The target was an SRPBCC domain-containing protein.

Target sequence: MELYTEIQINATPERLWRILTDFASYPQWNPFIRRASGKPEKGEQLEVYLQPEGAGGMTFQPRVLKAEPGRELRWRGHLLIPGLFDGEHIFIIEPLVAGGVRFIQREIVTGLLVPLFAQ

Starting binder sequence: MKKEKFDPKELFAEFMRALEQATKSGSPEELFEKAKRLKKRFRKSGNKNPLDDILKAFQDYQLLQQRALAELVEDDEEEDEEEEEEEEEE

Predicted starting complex, target first:
């Protein structure tokens, strides 16, 4: 189960990366990941607080799978135990020839609970 | 007040709330049971394809997030005056 979004941003890859990985700033601008903390480095465990508008939130402790400055940040977390309900979130920064970047988000959801909701 | 069909954002919020509550029990079996009950509840409320609606809401939140990020990043660069040719001031 997979989601994909993209947007073109008029900024350098390095500036976008700096802001993307400035987790302390997330409460001030991010309407979905309301808080995040930890080191954006492969192998590190983060704390991520997702709060949908108008509801309570949920805290996850994903592990960073990949962190290439100015290129890709990828993490994976789970509910309760691995394999039950897992989410992998991927941020991709692609430089554009004409300047600016293409910022891509992918979400890959897997686990035993997924078929239950699929029908 | 009465049970009504959830729009995608409301459905996603209920989904997240239910998952958070279920994980507090700490039992995979209880999580499965609560997930089954949630699916049934959503279908009874008129959400015939609750997974599709949940995914749409998730995608909508990602779109909002990346739009907000773009505005933050671009505003800082564009609102700064780009007077990089001040080298020749006399």
């Amino acid at each position: 189960m997979e989601l994909y979004t993209e947007i073109q941003i008029n900024a350098t890859p390095e500036r976008l990366w700096r802001i993307l990985t400035d987790f302390a700033s997330y409460p001030q601008w991010n309407p979905f990941i309301r808080r995040a903390s930890g080191k954006p480095e492969k192998g590190e465990q983060l704390e991520v607080y997702l709060q949908p508008e108008g509801a309570g939130g949920m805290t996850f402790q994903p592990r960073v799978l990949k962190a290439e400055p100015g290129r890709e940040l990828r993490w994976r977390g789970h509910l309760l135990i691995p394999g039950l309900f897992d989410g992998e979130h991927i941020f991709i920064i692609e430089p554009l020839v004409a300047g600016g970047v293409r910022f891509i988000q992918r979400e890959i959801v897997t686990g035993l609970l997924v078929p239950l909701f699929a029908q | 007040m009465k049970k009504e069909k959830f729009d995608p954002k409301e459905l996603f919020a209920e989904f997240m709330r239910a998952l958070e509550q279920a994980t507090k029990s700490g039992s995979p079996e209880e999580l499965f049971e609560k997930a089954k009950r949630l699916k049934k509840r959503f279908r009874k409320s008129g959400n015939k394809n609750p997974l599709d609606d949940i995914l749409k809401a998730f995608q909508d939140y990602q779109l909002l997030q990346q739009r907000a990020l773009a505005e933050l990043v671009e505003d800082d660069e564009e609102e700064d005056e780009e007077e990089e040719e001040e080298e020749e001031e006399e």

All structures and binding outcomes were predicted from models of the target–binder complex, and none was measured.

## Step 1: K39L, F58K and Q66N

Binder K39 hydrogen-bonded to the target's L116 backbone, F58 lay against target L3, F32 and E107, and Q66 hydrogen-bonded to target T5 and Q105. Replacing them was predicted to be neutral, and the starting design was retained. L39 lost the backbone bond, K58 formed a salt bridge with E107, and the shorter N66 kept the glutamine's hydrogen bonds. Gains and losses may have cancelled.

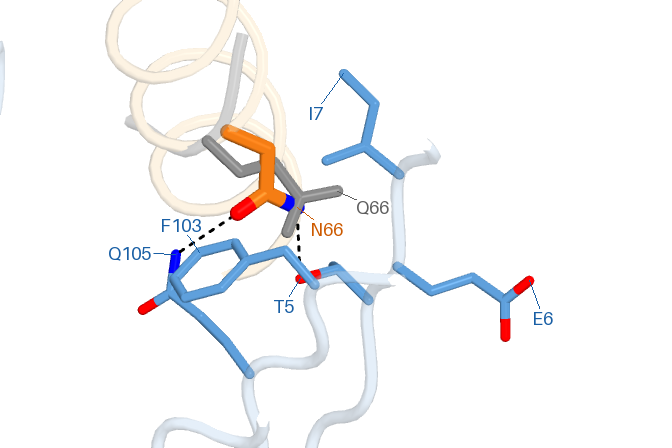
Q66N beside target T5, E6, I7, F103 and Q105, with the old side chain gray, the new one orange and target residues blue. Dashes in these pictures mark polar contacts in a single prediction; a bond that most other predictions lack is treated as absent in the text.

## Step 2: A68G and L72M

Near the end of the binder's third helix, A68 grazed target W29 and P31, while L72 rested on target I19 and W29. Predicted binding was essentially unchanged, and neither swap was kept. M72 reached the same partners as leucine, suggesting that this hydrophobic patch accepted either side chain.

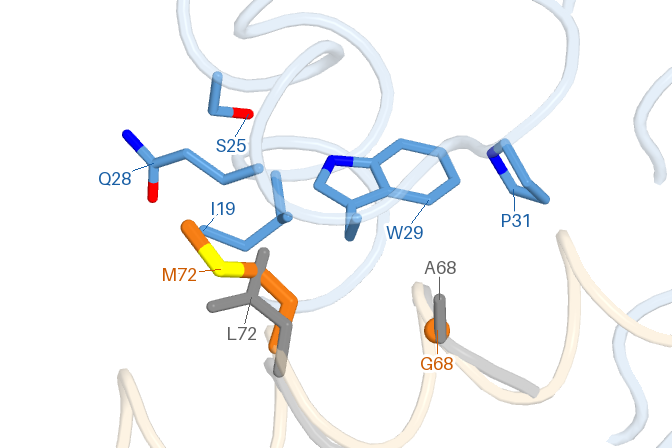
L72M and A68G near target I19, W29 and P31.

## Step 3: L64Y and Q66F

Binder L64 only brushed target P31, whereas Q66 hydrogen-bonded to target T5 and Q105. The predicted effect was negative. Y64 settled against P31 and F66 extended to target F91, but a phenyl ring could not reproduce the amide's hydrogen bonds. That loss may have outweighed the added nonpolar contact.

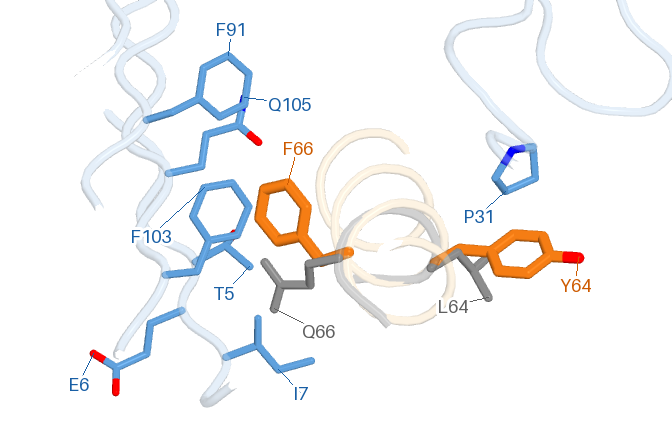
Q66F and L64Y with target T5, P31, F91, F103 and Q105.

## Step 4: L72F and E74Y

In the loop after the third helix, binder L72 contacted target I19 and W29, and E74 bonded to the backbone of target N10. The pair was predicted to be neutral and was set aside. F72 additionally reached target S25, while Y74 made no lasting contact, so neither ring brought an evident advantage.

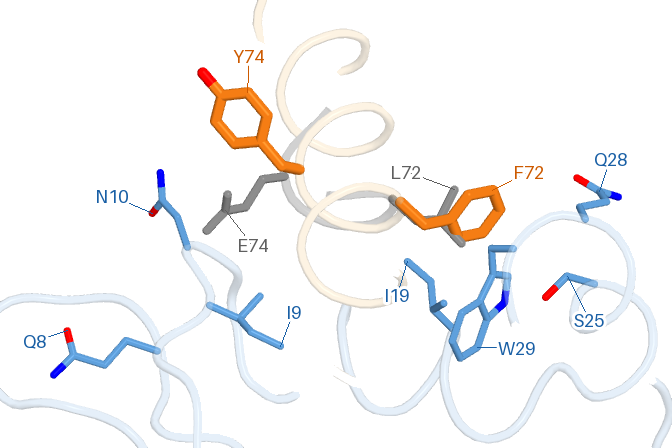
L72F and E74Y near target N10, I19, S25 and W29.

## Step 5: P28W and E74H

P28, in the binder's second helix, sat against target L80, and E74 contacted target I9 and N10. The variant was a poorer predicted binder. W28 added contact with target L84, and H74 disengaged. Since Y74 had also disengaged without a net penalty, the bulky tryptophan was the likelier cause, perhaps by disturbing the neighboring packing.

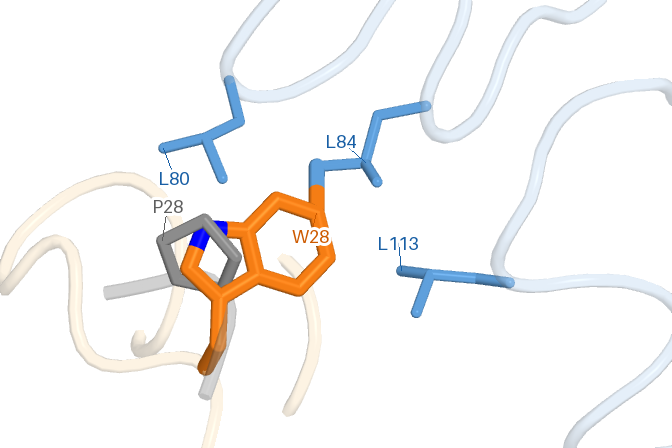
P28W with target L80, L84 and L113, the old binder overlaid on the new pose.

## Step 6: S27L, K36F and F58Y

Binder S27 skimmed target L80, K36 leaned on target L116, and F58 met target L3, F32 and E107. The swaps had no appreciable predicted effect and were dropped. L27 and F36 found no new partners. Y58 added a hydrogen bond to E107, which may have done little more than replace bonds to water.

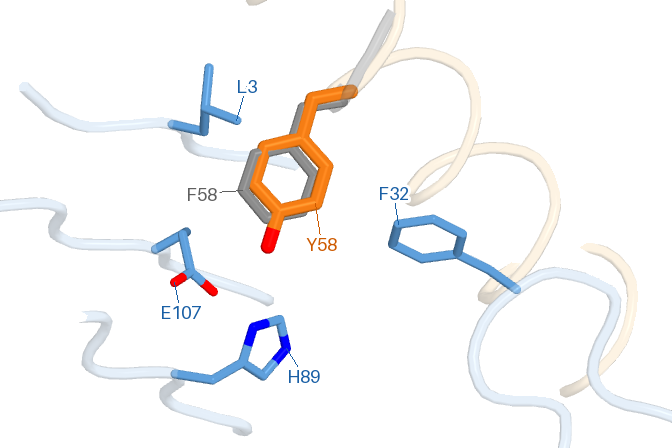
F58Y among target L3, F32, H89 and E107.

## Step 7: R17Y and E78Q

R17, in the binder's first helix, lightly touched target G54 and A55, and E78 lay outside the interface. Predicted binding stayed level, so the starting design remained the best so far. Neither new residue engaged the target steadily, consistent with both positions being peripheral.

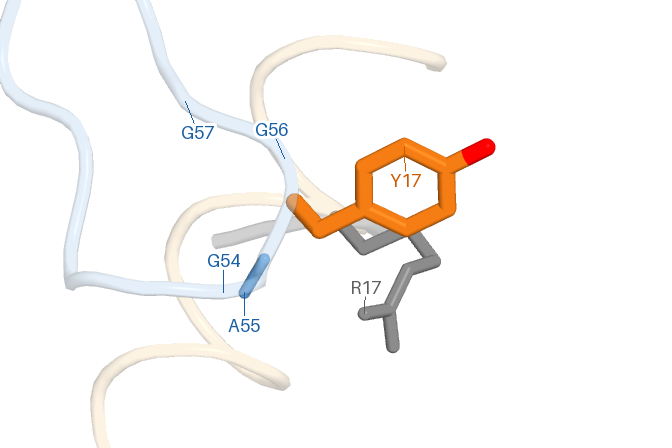
R17Y near the target segment from G54 to G57.

## Step 8: K36I, L55V and E74K

Binder K36 contacted target L116, L55 covered target M1 and L3, and E74 bonded to the target's N10 backbone. This combination was predicted to be neutral and was not adopted. I36 and V55 preserved their partners, while K74 drifted out of contact. The bond to N10 again appeared dispensable.

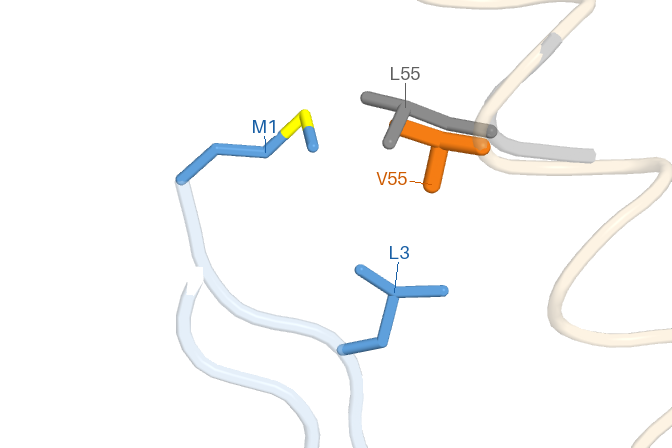
L55V beside target M1 and L3.

## Step 9: E20D and Q59L

Binder E20 sat at the fringe of target G57 and M58, and Q59 hydrogen-bonded to the target's Y4 backbone. The predicted effect was negligible, and both swaps were discarded. D20 made firmer contact with M58, whereas L59 gave up the hydrogen bond and only skirted the strand, suggesting that this bond was not essential.

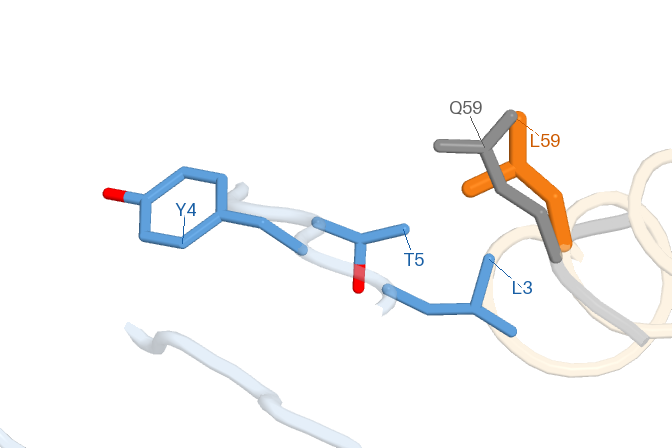
Q59L alongside target L3, Y4 and T5.

## Step 10: Q62M and Q66N

Both glutamines faced the target's sheet from the binder's third helix. Q62 made a backbone hydrogen bond with target Q105, and Q66 bonded to target T5 and Q105. Predicted binding was stronger, and this became the best design so far.

M62 kept the backbone bond and spread across target L3, T5, H89, Q105, R106 and E107, while N66 preserved the polar links. Flexible, nonpolar methionine probably filled space that glutamine had used poorly. Q66N had appeared in the neutral first step, which pointed toward M62, although neither swap was tested alone.

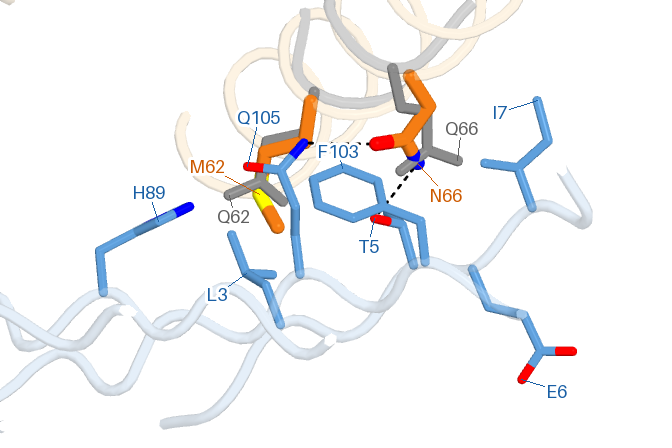
Q62M and Q66N against target L3, T5, I7, H89, F103 and Q105.

## Step 11: L38F and A70K

Binder L38 adjoined target F117, and A70 adjoined target I9. The swaps were predicted to be deleterious. F38 still met F117, and K70 gained target I7 and a bond to the target's Q8 backbone. However, binder K39 lost F117, and binder L19 and A22 lost target L80. The larger ring may have unsettled the packing of the first two helices.

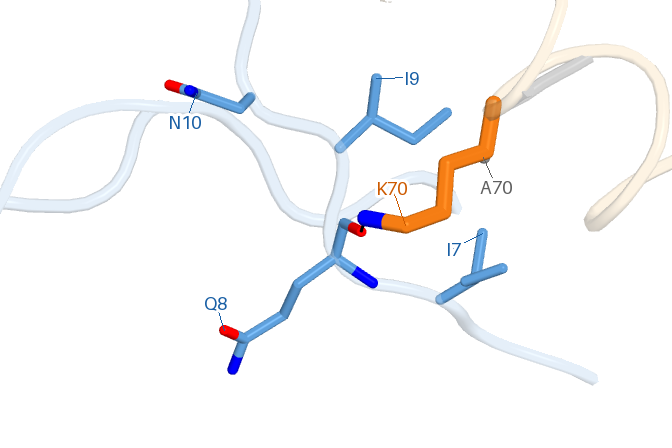
A70K beside target I7, Q8, I9 and N10.

## Step 12: L19M, E20A and L55K

In the binder's first helix, L19 contacted target M58 and L80, and E20 grazed target G57 and M58. In the third, L55 covered target M1 and L3. The result was a better predicted binder, and all three swaps were carried forward.

M19 shifted to target L79, A20 nestled against M58, and K55 retained M1 and L3, presumably through its aliphatic stem. Binder L31 and F32 also regained contact with target L113 and L112, respectively. The helices may have seated better on this hydrophobic surface, though no single swap could be credited.

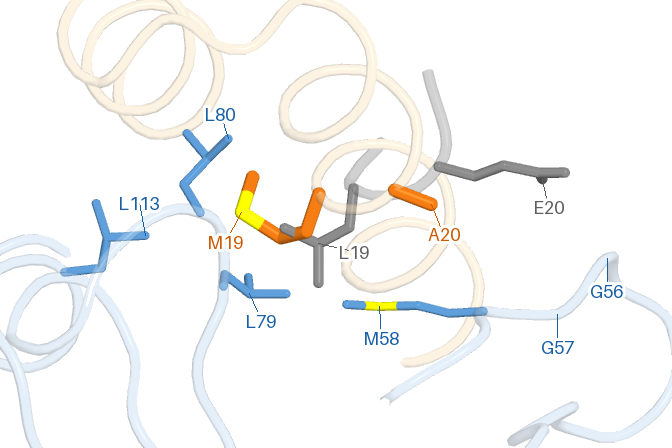
L19M and E20A near target M58, L79, L80 and L113.

## Step 13: F32D and N66E

Binder F32 lay on the target's L112, L113 and L116, and N66 hydrogen-bonded to target T5 and Q105. The predicted effect was strongly negative. D32 retained only L113, whereas E66 kept the hydrogen bonds. Putting a small charged group against a leucine patch was the likeliest cause, although the new charge at position 66 may have contributed.

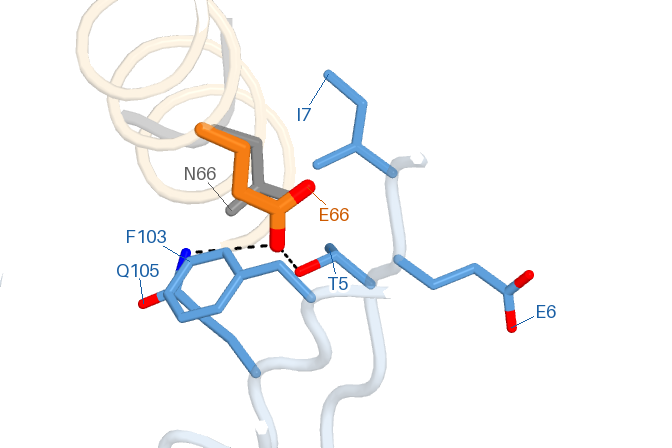
N66E with target T5, E6, I7, F103 and Q105.

## Step 14: R17D and T23S

Binder R17 had no stable partner at this point, and T23 touched target L80. The swaps were predicted to be neutral and were not retained. D17 met target A55 and bonded to the target's G56 backbone, while S23 moved to target L79. These contacts with target loops apparently added little.

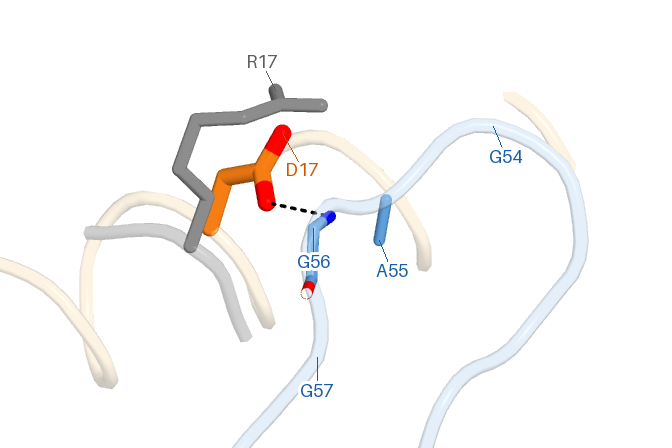
R17D beside target G54, A55, G56 and G57.

## Step 15: K9R and L38H

Binder K9 was by now only loosely in contact with target E53, and L38 rested against target F117. Predicted binding was much weaker. R9 remained marginal, while H38 largely withdrew from F117. A polar ring probably suited this hydrophobic site poorly, but the modest contact changes did not explain the size of the drop.

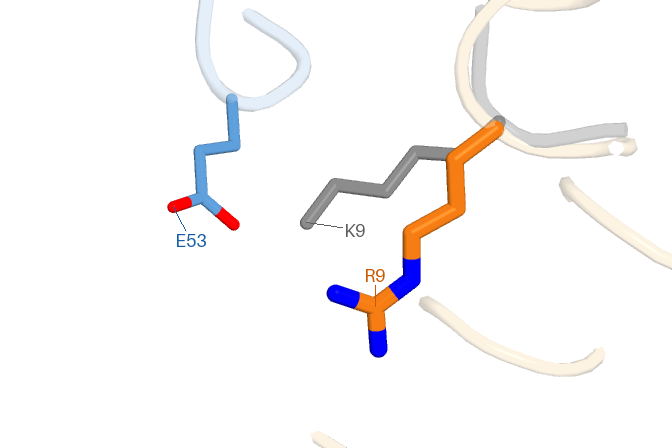
K9R near target E53.

## Step 16: A13W and M16S

In the binder's first helix, A13 touched target P52, and M16 spanned target F32, L50, P52 and M58. The variant was a poorer predicted binder. S16 kept only M58, while W13 reached target F32, L50, Q51 and P52. The tryptophan thus took over much of methionine's surface, but apparently did not replace its fit.

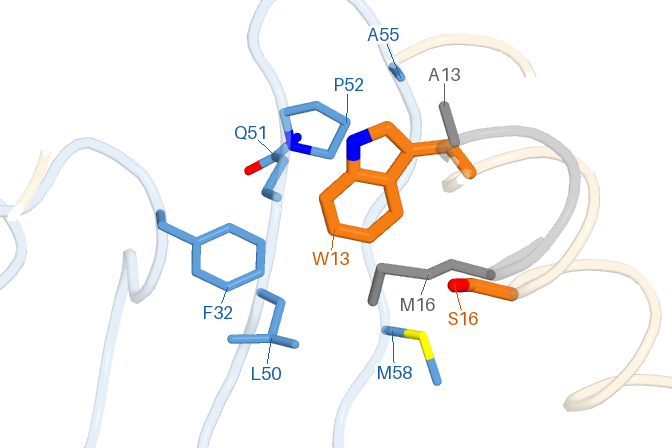
A13W and M16S with target F32, L50, Q51, P52 and M58.

## Step 17: F42L and M62Y

Binder F42 contacted target F117, and M62 stretched over target L3, T5 and Q105 to E107. The predicted effect was negative. L42 fell away from the target. Y62 hydrogen-bonded to E107 but lost T5, R106 and the backbone bond with Q105. Either the lost aromatic contact or the stiffer side chain at position 62 could have been responsible.

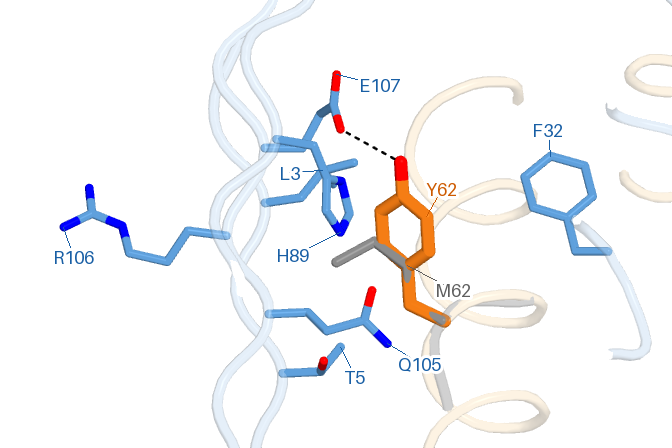
M62Y among target L3, T5, F32, H89, Q105, R106 and E107.

## Step 18: F58L and V73P

Binder F58 contacted target L3, F32 and E107. V73, in the loop, touched target I9, A11, L16 and I19 and made a backbone hydrogen bond with target R15. The swaps were predicted to be beneficial, and both were kept.

L58 retained only F32, and P73 only the bond with R15. Meanwhile binder L51 gained target V114, and binder L69 gained I9 and I19. Proline may have stiffened the loop, or the smaller leucine may have let the helix settle, but the contacts did not clearly explain the gain.

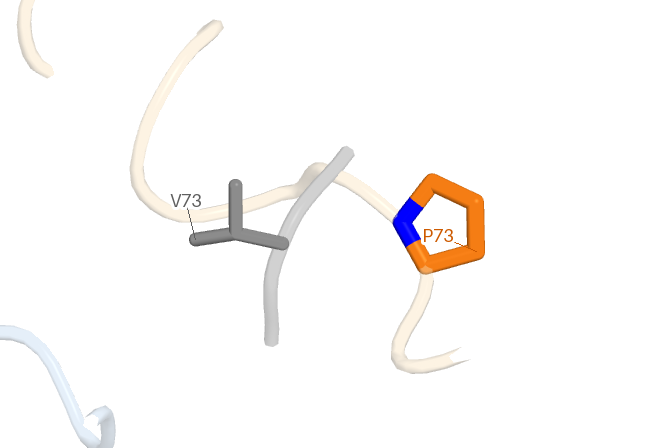
V73P with the old binder overlaid on the new pose, and no target residue near enough to be drawn.

## The final design

The best design overall combined L19M, E20A, L55K, F58L, Q62M, Q66N and V73P. Its predicted binding was much stronger than that of the start, and its interface was modeled with confidence.

Final binder sequence: MKKEKFDPKELFAEFMRAMAQATKSGSPEELFEKAKRLKKRFRKSGNKNPLDDIKKALQDYMLLQNRALAELPEDDEEEDEEEEEEEEEE

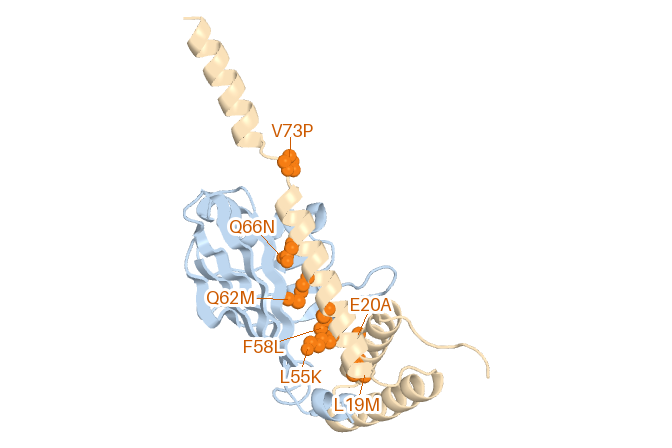
The final complex, with the target pale blue, the binder pale orange and the side chains that differ from the start as orange spheres.

## What the predictions favored

The predictions favored broad hydrophobic coverage by the binder's first two helices. Binder F12 and M16 lay around target P52, M19 and L31 met target L79, and F32 covered target L112, L113 and L116. Binder F15, A35, F42 and L51 surrounded target F117. Leucine at binder position 38 fared better than variants carrying phenylalanine or histidine.

Along the third helix, the favored pattern was a flexible nonpolar residue at position 62 and a small or medium amide at 66, bonding to target T5 and Q105. Position 58 did not need a ring. Binder L69 and L72 covered target I19 and W29, followed by proline at 73, while positions 17, 36 and 74 tolerated varied side chains.

Because swaps were made in groups, individual effects remained inferences. With that caveat, the predictions argued against charged or polar residues at binder positions 16, 32 and 38, shrinking F42, and aromatic bulk at 28, 62 and 66. An extra hydrogen bond or salt bridge was not enough to ensure stronger predicted binding.